Designing an antibody against SKP1b

This site on the SCF ubiquitin ligase complex protein SKP1b, from Amoebozoa, poses a mixed chemical problem. Its helices carry oily side chains, while nearby strands and loops present acids, prolines and backbone groups. A binder must cover the nonpolar surface without leaving buried polar atoms unpaired.

Target sequence: MSLVKLESSDEKVFEIEKEIACMSVTIKNMIEDIGESDAPIPLPNVTSTILEKVLDYCRHHHQHPSPQGDDKKDEKRLDDIPPYDRDFCKVDQPTLFELILAANYLDIKPLLDVTCKTVANMIRGKTPEEIRKIFNIKNDFTPEEEEQIRKENEWCEDKGGN

Starting antibody Fv: VH: QVQLVQSGAEVKKPGSSVKVSCKASGYTGKRRYIHWVRQAPGQGLEWMGIISLKYGRPYYNQRFKGRVTITADESTSTAYMELSSLRSEDTAVYYCARVDYEIGVLAYWGQGTLVTVSS VL: DIVMTQTPLSLSVTPGQPASISCRSSQSLEIFFFLAYVHWYLQKPGQSPQLLIYKVSFQASGVPDRFSGSGSGTDFTLKISRVEAEDVGVYYCMQGQQLYETFGQGTKLEIK

Computed backbone of the complex, before any changes:
């Protein structure tokens, strides 16, 4: 298997098998656009700490593939997080948000889905003020943004008490 | 203090090429990604590509169809952008820019280099 | 390519009055709860762009509190609560969600 080199935003280089790296649609497209080389592919928006965790996620899911195609309609359910993925997401909140941003930037849909589900669980039962603190948002929410927050919390109310 | 200093303005004829330099200062031993962005007169900003100063691997906006070549010289902390087969619509101010790595967003911009393409 | 469309393209404001600039993306940029790689720049006359707002709503260092950002999905807004003479210039939104970054076409702000 061929290896690819990836350079983080803080200029650390990671080697990984091409097939595993291509779980990221962004990396796959970059490889197709510019070809393979000894020089690393630039990932200027992902720190080495976050990239390491992302690559660990990708290695695990490459080695333990999920069954394809059986239950796509319910991927937004909060109680469907597999055990490895739950442990993977046991990180502090700033790290979890950086994982979400990286998953989106790298276009790794299963990682984005599981990290977003984890955040949804964290905001269960929280006020808009508490959520602004979690997201480090300096401005008041608009009525539309507050309605979206209520909608997310309404979903969670059916699943838990308090 | 981080600074990006670009080469001076140029006037070019159609069909020729131009090479704009961007020297980064304010860090020792650290590599910095350099972005290139251009701005045609009266128009918006257009992203051209990125390069790592240490590893010299560029990634390009596909819209330039291989006319752009971005290179780097780590020993001088200088990035270069060369645009070939110049046309009048390539008349623009060319900027280099760098990410503030604490927030992950383009925050430091060079002064710009005006390239005028005319007969 | 993700297209960023700004409205209005030109804005003339009496000093002390508010201003609002909209930016719409061709596809959803929202990641989760208003978290997106959408940034705002000001290019003052004769100057390079300067970062104002990053990741939708965070103020860059040294940016006055009168500047704020908001938005979700495809719709993002930069607001200036009280326009001052020093705010003259062209405002750009930008998406950095992909490595291939794109800018809006710009909004020129002038003082009446």
């Amino acid at each position: 298997m061929s290896l690819v080199k990836l350079e983080s935003s803080d200029e650390k280089v990671f080697e990984i098998e091409k097939e595993i790296a291509c779980m990221s649609v962004t990396i796959k497209n970059m490889i197709e656009d510019i070809g393979e080389s000894d020089a690393p592919i630039p990932l200027p928006n992902v720190t080495s700490t976050i990239l390491e965790k992302v690559l660990d996620y990708c290695r695990h899911h490459h080695q333990h593939p999920s069954p394809q195609g059986d239950d796509k309609k319910d991927e937004k359910r909060l109680d469907d997080i597999p055990p490895y993925d739950r442990d993977f997401c046991k990180v502090d909140q700033p790290t979890l948000f950086e994982l979400i941003l990286a998953a989106n930037y790298l276009d790794i849909k299963p990682l984005l889905d599981v990290t977003c589900k984890t955040v949804a669980n964290m905001i269960r039962g929280k006020t808009p003020e508490e959520i602004r603190k979690i997201f480090n948002i300096k401005n008041d929410f608009t009525p539309e943004e507050e309605e979206q927050i209520r909608k997310e919390n309404e979903w969670c109310e059916d699943k838990g008490g308090n | 203090q981080v600074q990006l200093v670009q080469s001076g303005a140029e006037v070019k004829k159609p069909g020729s090429s131009v090479k704009v330099s961007c020297k980064a200062s304010g860090y020792t031993g650290k590599r910095r990604y350099i972005h290139w962005v251009r701005q045609a007169p009266g128009q918006g900003l257009e992203w051209m590509g990125i390069i790592s100063l240490k590893y010299g691997r560029p990634y390009y906006n596909q819209r330039f169809k291989g006319r752009v070549t971005i290179t780097a010289d780590e020993s001088t902390s200088t990035a270069y952008m060369e645009l070939s087969s110049l046309r009048s619509e390539d008349t623009a101010v060319y900027y280099c820019a760098r990410v503030d790595y604490e927030i992950g967003v383009l925050a430091y911009w060079g002064q710009g280099t005006l390239v005028t393409v005319s007969s | 390519d993700i297209v960023m469309t700004q409205t209005p393209l030109s804005l003339s404001v009496t000093p002390g009055q508010p201003a609002s600039i909209s930016c719409r993306s061709s596809q959803s940029l929202e990641i989760f709860f208003f978290l997106a790689y959408v940034h705002w720049y000001l290019q003052k006359p004769g100057q390079s762009p300067q970062l104002l707002i990053y990741k939708v709503s965070f103020q860059a260092s040294g940016v006055p509190d009168r500047f704020s950002g908001s938005g979700s999905g495809t719709d993002f807004t930069l607001k200036i609560s009280r326009v001052e003479a020093e705010d003259v210039g062209v405002y750009y939104c930008m998406q950095g969600q992909q490595l291939y970054e794109t800018f809006g076409q710009g909004t020129k702000l002038e003082i009446k």

All structures here are computed, and each verdict on binding is a prediction from a modeled interface, not a measurement. Numbering is sequential along each chain. Antibody residues are marked heavy-chain or light-chain, and all others belong to the target.

Q: Does heavy-chain I50R do anything to binding at all?

A: Yes, it is predicted to weaken it greatly. The isoleucine rests against target P44, and with arginine the complex has no reliable model. A long, charged side chain probably suits this nonpolar contact poorly.

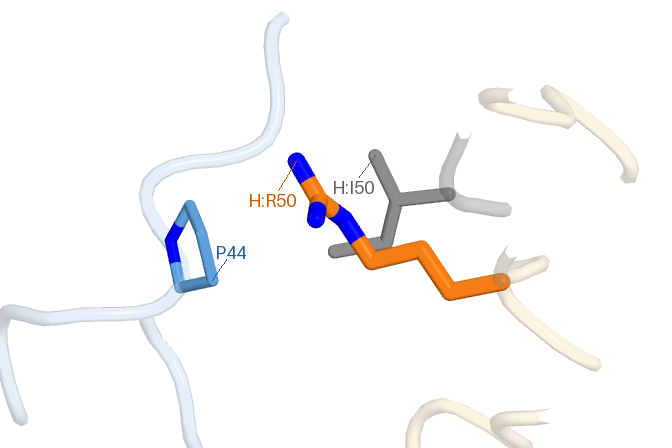
Heavy-chain I50R beside target P44, with the old side chain gray, the new one orange and the target's residues blue. Throughout, dashed lines are the polar contacts of just the one model drawn; some don't hold up in repeat predictions, and the text doesn't count them.

Q: What is the expected binding outcome of heavy-chain Y55I?

A: Probably much diminished binding. The tyrosine lies across target E7, V13 and P40, whereas the variant cannot be placed with confidence. A branched side chain may be a poor substitute for a flat ring here.

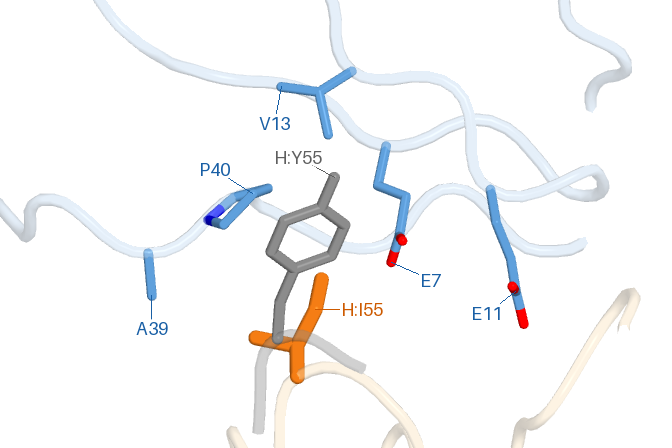
Heavy-chain Y55I with target E7, E11, V13, A39 and P40.

Q: What happens to binding if we go with light-chain K55D?

A: Predicted binding improves, making this the running best. The lysine only grazes target L101, and the aspartate has no steady partner, so local contacts do not explain the gain. Elsewhere, heavy-chain K30 meets target E11 and heavy-chain R31 gains a backbone hydrogen bond with target S9, while light-chain G96 loses its bond to target N45.

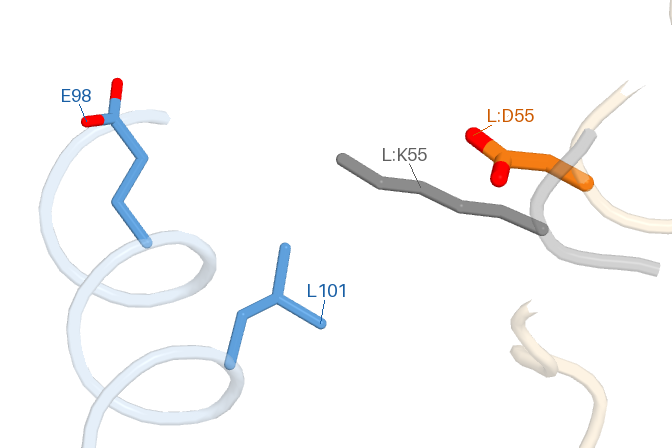
Light-chain K55D with target E98 and L101.

Q: After heavy-chain Y55H, does the antibody bind more or less avidly?

A: Less avidly, the prediction suggests. Histidine still touches target E7, V13 and P40 and adds a hydrogen bond to E7, but loses the tyrosine's bond to the E11 backbone. Heavy-chain K30 also leaves target E11, so a looser hold on that residue may be the cost.

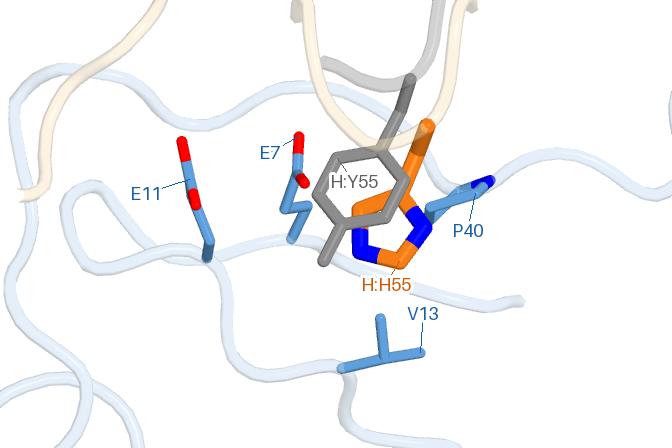
Heavy-chain Y55H with target E7, E11, V13 and P40.

Q: Does the heavy-chain S52V variant bind less well than the running best?

A: Yes, it is predicted to bind far less well. The serine hydrogen-bonds to target E7, and valine yields no dependable complex. Replacing a hydroxyl with nonpolar bulk probably crowds the acid and deprives it of a partner.

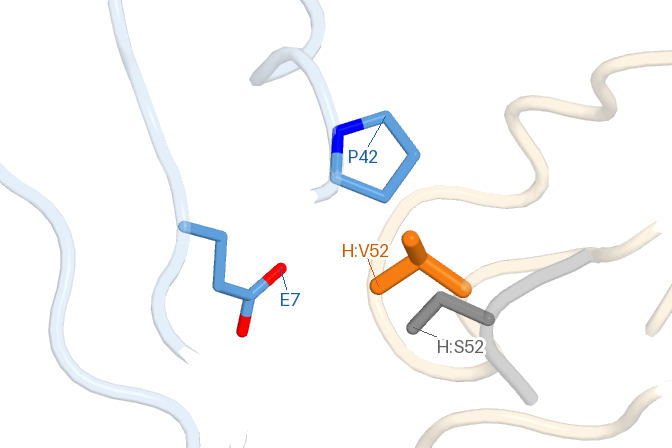
Heavy-chain S52V with target E7 and P42.

Q: If we introduce heavy-chain R31T, should we expect the binder to improve?

A: No, expect a decline. The arginine lies against target S9 and hydrogen-bonds to it through both backbone and side chain. Threonine merely brushes target E11 and may be too short to do the same job. Heavy-chain R57 also loses contact with target S37.

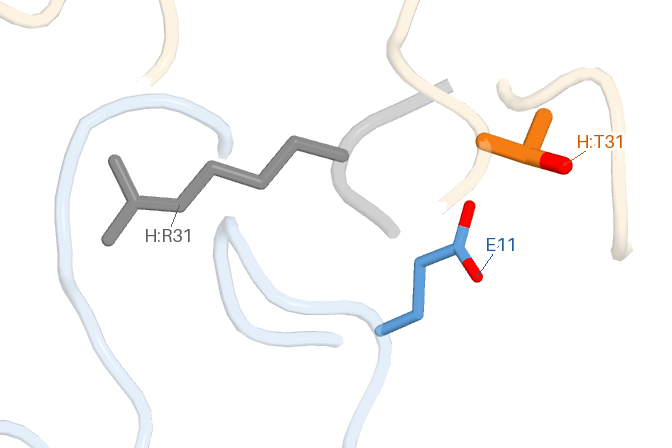
Heavy-chain R31T near target E11, with the old binder laid onto the new pose.

Q: Does heavy-chain R57H affect binding at all?

A: Yes, it sharply weakens predicted binding. The arginine stretches along target I34, S37, A39, P40 and I41, hydrogen-bonding to the backbone of G35 and A39. With histidine, no trustworthy arrangement emerges, perhaps because a rigid ring fits badly against this loop.

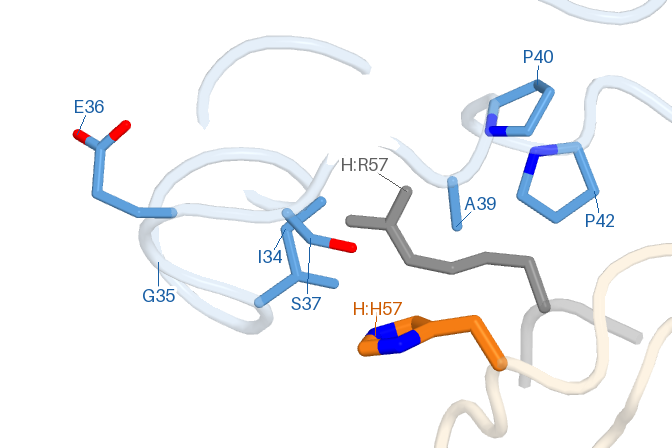
Heavy-chain R57H with target residues including I34, G35, S37, A39 and P40.

Q: What binding outcome is expected from heavy-chain R57S?

A: Probably improved binding, and the swap joins the running best. Serine trades the arginine's broad contacts for a hydrogen bond to the backbone of target P40. The gain comes despite lost bonds from heavy-chain R31 to target S9 and from heavy-chain Y33 to the target E7 backbone. A small polar group may settle beside the loop more easily than arginine or histidine.

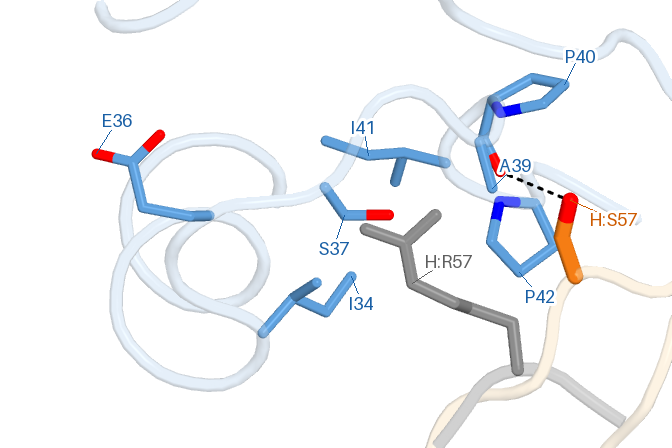
Heavy-chain R57S with target residues including I34, S37, A39, P40 and I41.

Q: What happens to binding with light-chain L99P?

A: Nothing really; the prediction is roughly unchanged, and leucine stays. Leucine touches target M30 and P44, whereas proline touches T26 and Y105. Heavy-chain Y59 picks up target P42, and light-chain S57 loses a backbone bond to target N139. The exchanges seem to cancel.

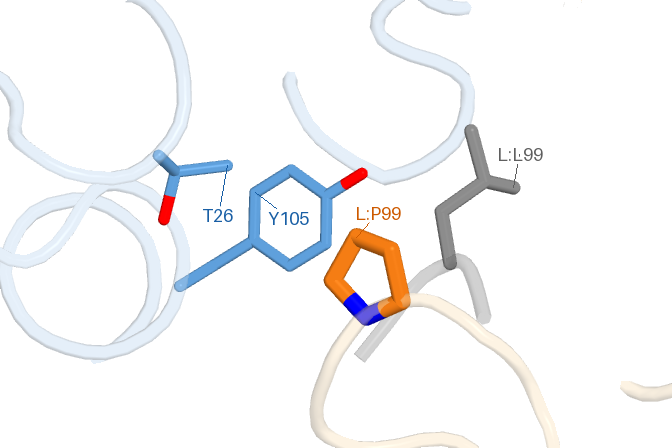
Light-chain L99P with target T26 and Y105, the old binder laid onto the new pose.

Q: After light-chain F32I, is the target bound more or less avidly?

A: More avidly in the model, so this becomes the running best. Phenylalanine contacts target V119 and F135, while isoleucine contacts F97, I100 and V119. Neighboring light-chain F33 gains target F97, F135 and I137, suggesting that the smaller, still oily residue lets that ring settle in.

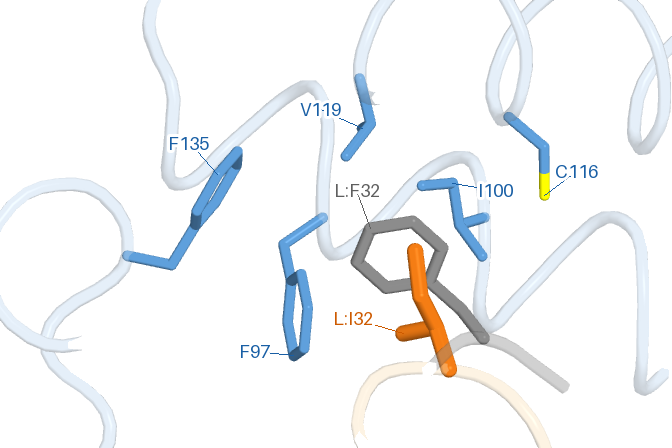
Light-chain F32I with target F97, I100, C116, V119 and F135.

Q: Does the heavy-chain R31S variant bind less well than the running best?

A: Yes, less well by prediction. The arginine now lies against target S9, pairs with its backbone and hydrogen-bonds to the P44 backbone. Serine only skims S9 and E11, and heavy-chain K30 loses target E11. As with threonine, reach is probably lacking.

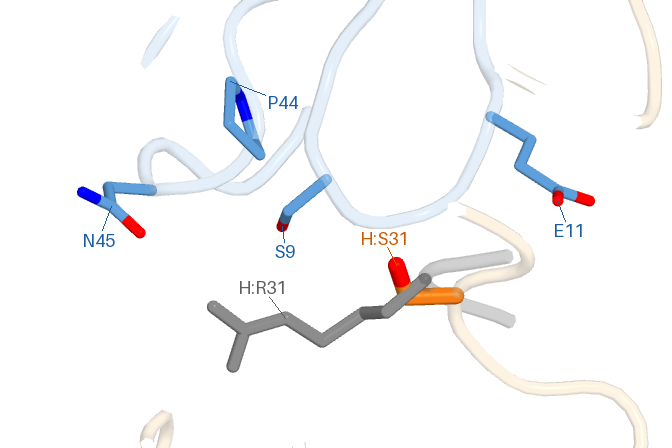
Heavy-chain R31S with target S9, E11, P44 and N45.

Q: Should we expect an improvement from light-chain I31L?

A: No, expect a decline. Leucine keeps the isoleucine's contacts with target L101 and N104 and adds I100. However, light-chain I32 loses target I100, and light-chain F33 loses target F97 and F141. Moving the branch point seems to disturb the neighbors' fit.

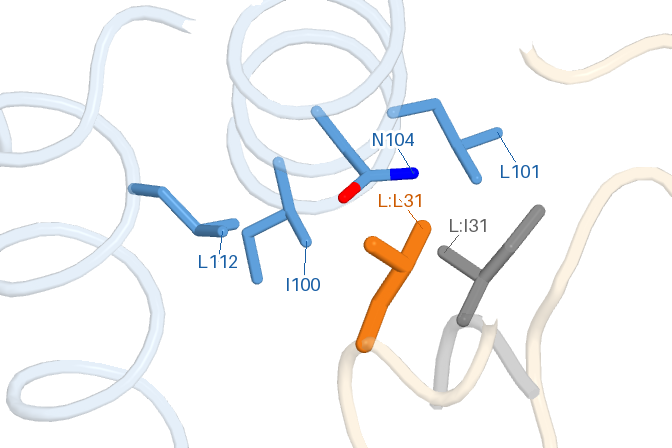
Light-chain I31L with target I100, L101, N104 and L112.

Q: Does light-chain I32S do anything to binding?

A: Yes, it is expected to weaken it. Isoleucine nestles against target F97, I100 and V119, but serine scarcely reaches I100 and C116. Light-chain F33 also loses target I131 and I137. Being smaller than phenylalanine is apparently not enough without nonpolar bulk.

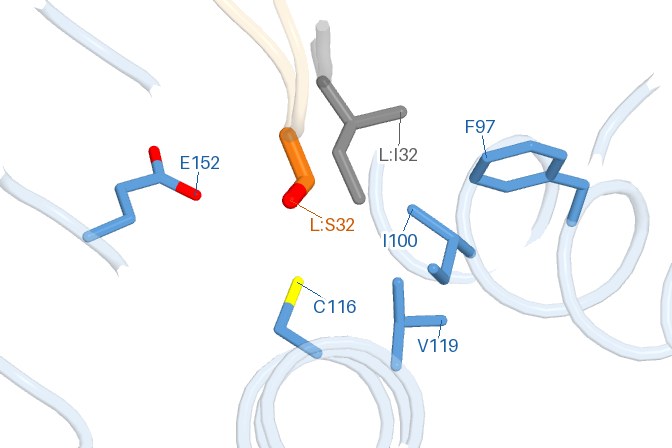
Light-chain I32S with target F97, I100, C116, V119 and E152.

Q: What is the expected outcome of heavy-chain P58T?

A: Probably unchanged binding, so proline stays. Proline grazes target I34, and threonine only grazes I34, P40 and P42. Heavy-chain S57 gains a hydrogen bond to target E7 without evident benefit. The swapped position seems peripheral.

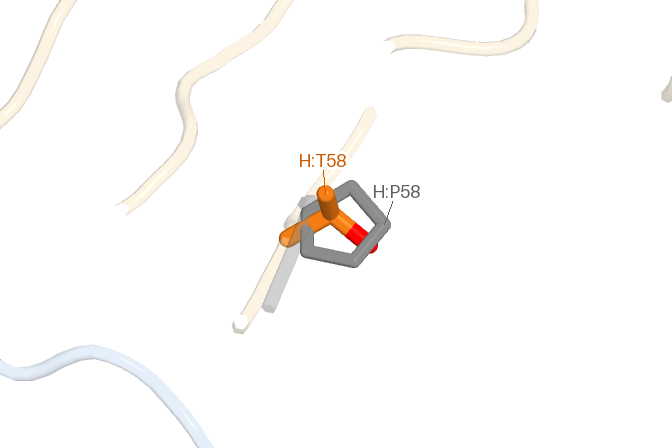
Heavy-chain P58T, with no target residue close enough to draw.

Q: What happens if we go with heavy-chain Y55H on the current running best?

A: Predicted binding is roughly unchanged, and tyrosine stays. Histidine keeps target E7 and V13 but gives up P40 and E11, including the backbone bond. Heavy-chain K30 again loses target E11, but heavy-chain R32 now leans on it, and heavy-chain Y33 gains target S9 and a bond to the E7 backbone. This compensation may explain why a previously harmful swap is now tolerated.

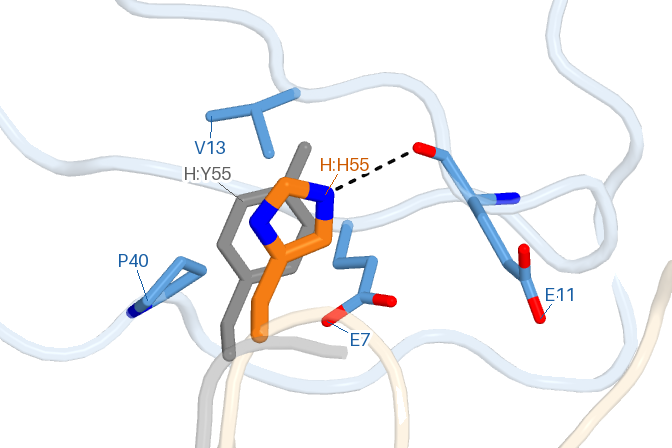
Heavy-chain Y55H with target E7, E11, V13 and P40.

Q: After heavy-chain Y55K, does the antibody bind more or less avidly?

A: Far less avidly, the prediction suggests. Tyrosine covers target E7, E11, V13 and P40, while lysine gives no convincing bound structure despite the nearby acids. Taken with the isoleucine and histidine variants, this suggests that a flat ring matters more than positive charge or oiliness.

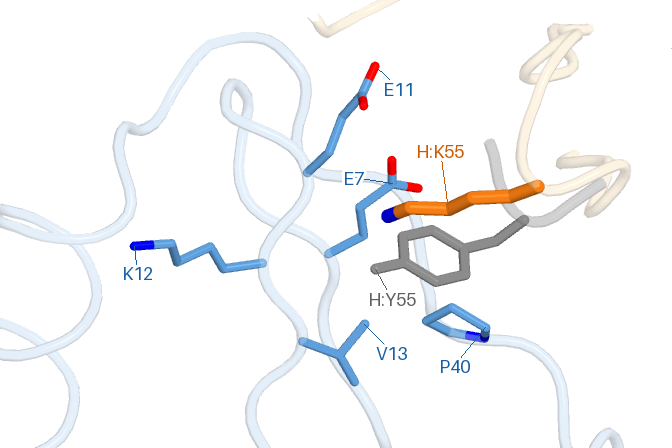
Heavy-chain Y55K laid onto the earlier design's pose, with target E7, E11, K12, V13 and P40.

Q: Does the heavy-chain G104K variant bind less well than the running best?

A: No, it is predicted to bind about as well, and glycine stays. Glycine has no lasting contact, whereas lysine forms a salt bridge with target E98. Heavy-chain R31 also gains a backbone bond to target E11, and heavy-chain Y33 meets target S9. The cost of ordering a lysine and stripping water from the charges may offset these gains.

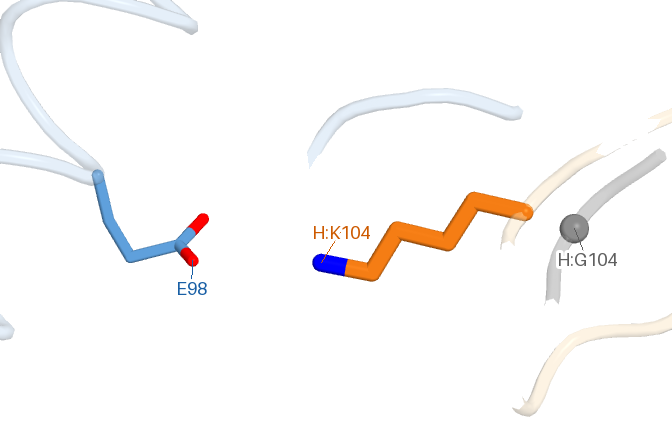
Heavy-chain G104K with target E98.

The overall best design carries light-chain K55D, heavy-chain R57S and light-chain F32I. It is predicted to bind far better than the start, with a confidently modeled interface.

Final sequence: VH: QVQLVQSGAEVKKPGSSVKVSCKASGYTGKRRYIHWVRQAPGQGLEWMGIISLKYGSPYYNQRFKGRVTITADESTSTAYMELSSLRSEDTAVYYCARVDYEIGVLAYWGQGTLVTVSS VL: DIVMTQTPLSLSVTPGQPASISCRSSQSLEIIFFLAYVHWYLQKPGQSPQLLIYDVSFQASGVPDRFSGSGSGTDFTLKISRVEAEDVGVYYCMQGQQLYETFGQGTKLEIK

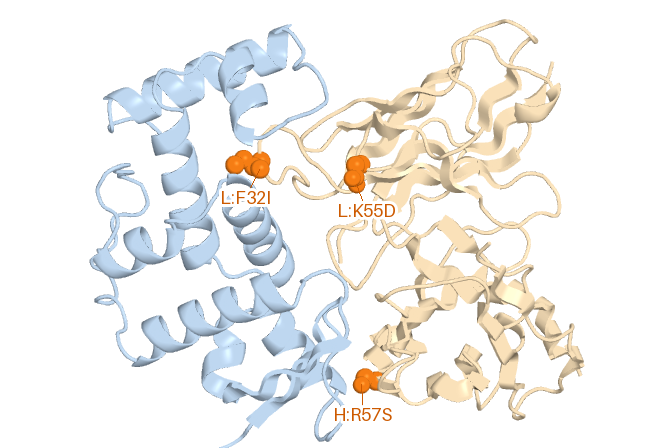
The whole final complex, with the target pale blue, the binder pale orange and side chains that differ from the start as orange spheres.

Against the target's strands and loops, the predictions favor nonpolar heavy-chain I50 on target P44, the hydroxyl of heavy-chain S52 at target E7, and a ring at heavy-chain position 55, most reliably tyrosine. They also favor long heavy-chain R31 beside target S9 and small, polar heavy-chain S57 at the target P40 backbone. Heavy-chain Y33 and Y59 add packing and hydrogen bonds, though no swap tests them.

Against the oily helices, the predictions favor isoleucine at light-chain positions 31 and 32, beside the broad contacts of the untested light-chain F33 and F34. Aspartate is preferred to lysine at light-chain position 55, for no clear local reason.

The predictions argue against arginine at heavy-chain position 50, valine at 52, isoleucine or lysine at 55, histidine at 57 and short side chains at 31. They also disfavor leucine at light-chain position 31 and serine at 32. Overall, they reward side chains that fit alongside their neighbors, and an extra contact or salt bridge alone does not ensure a gain.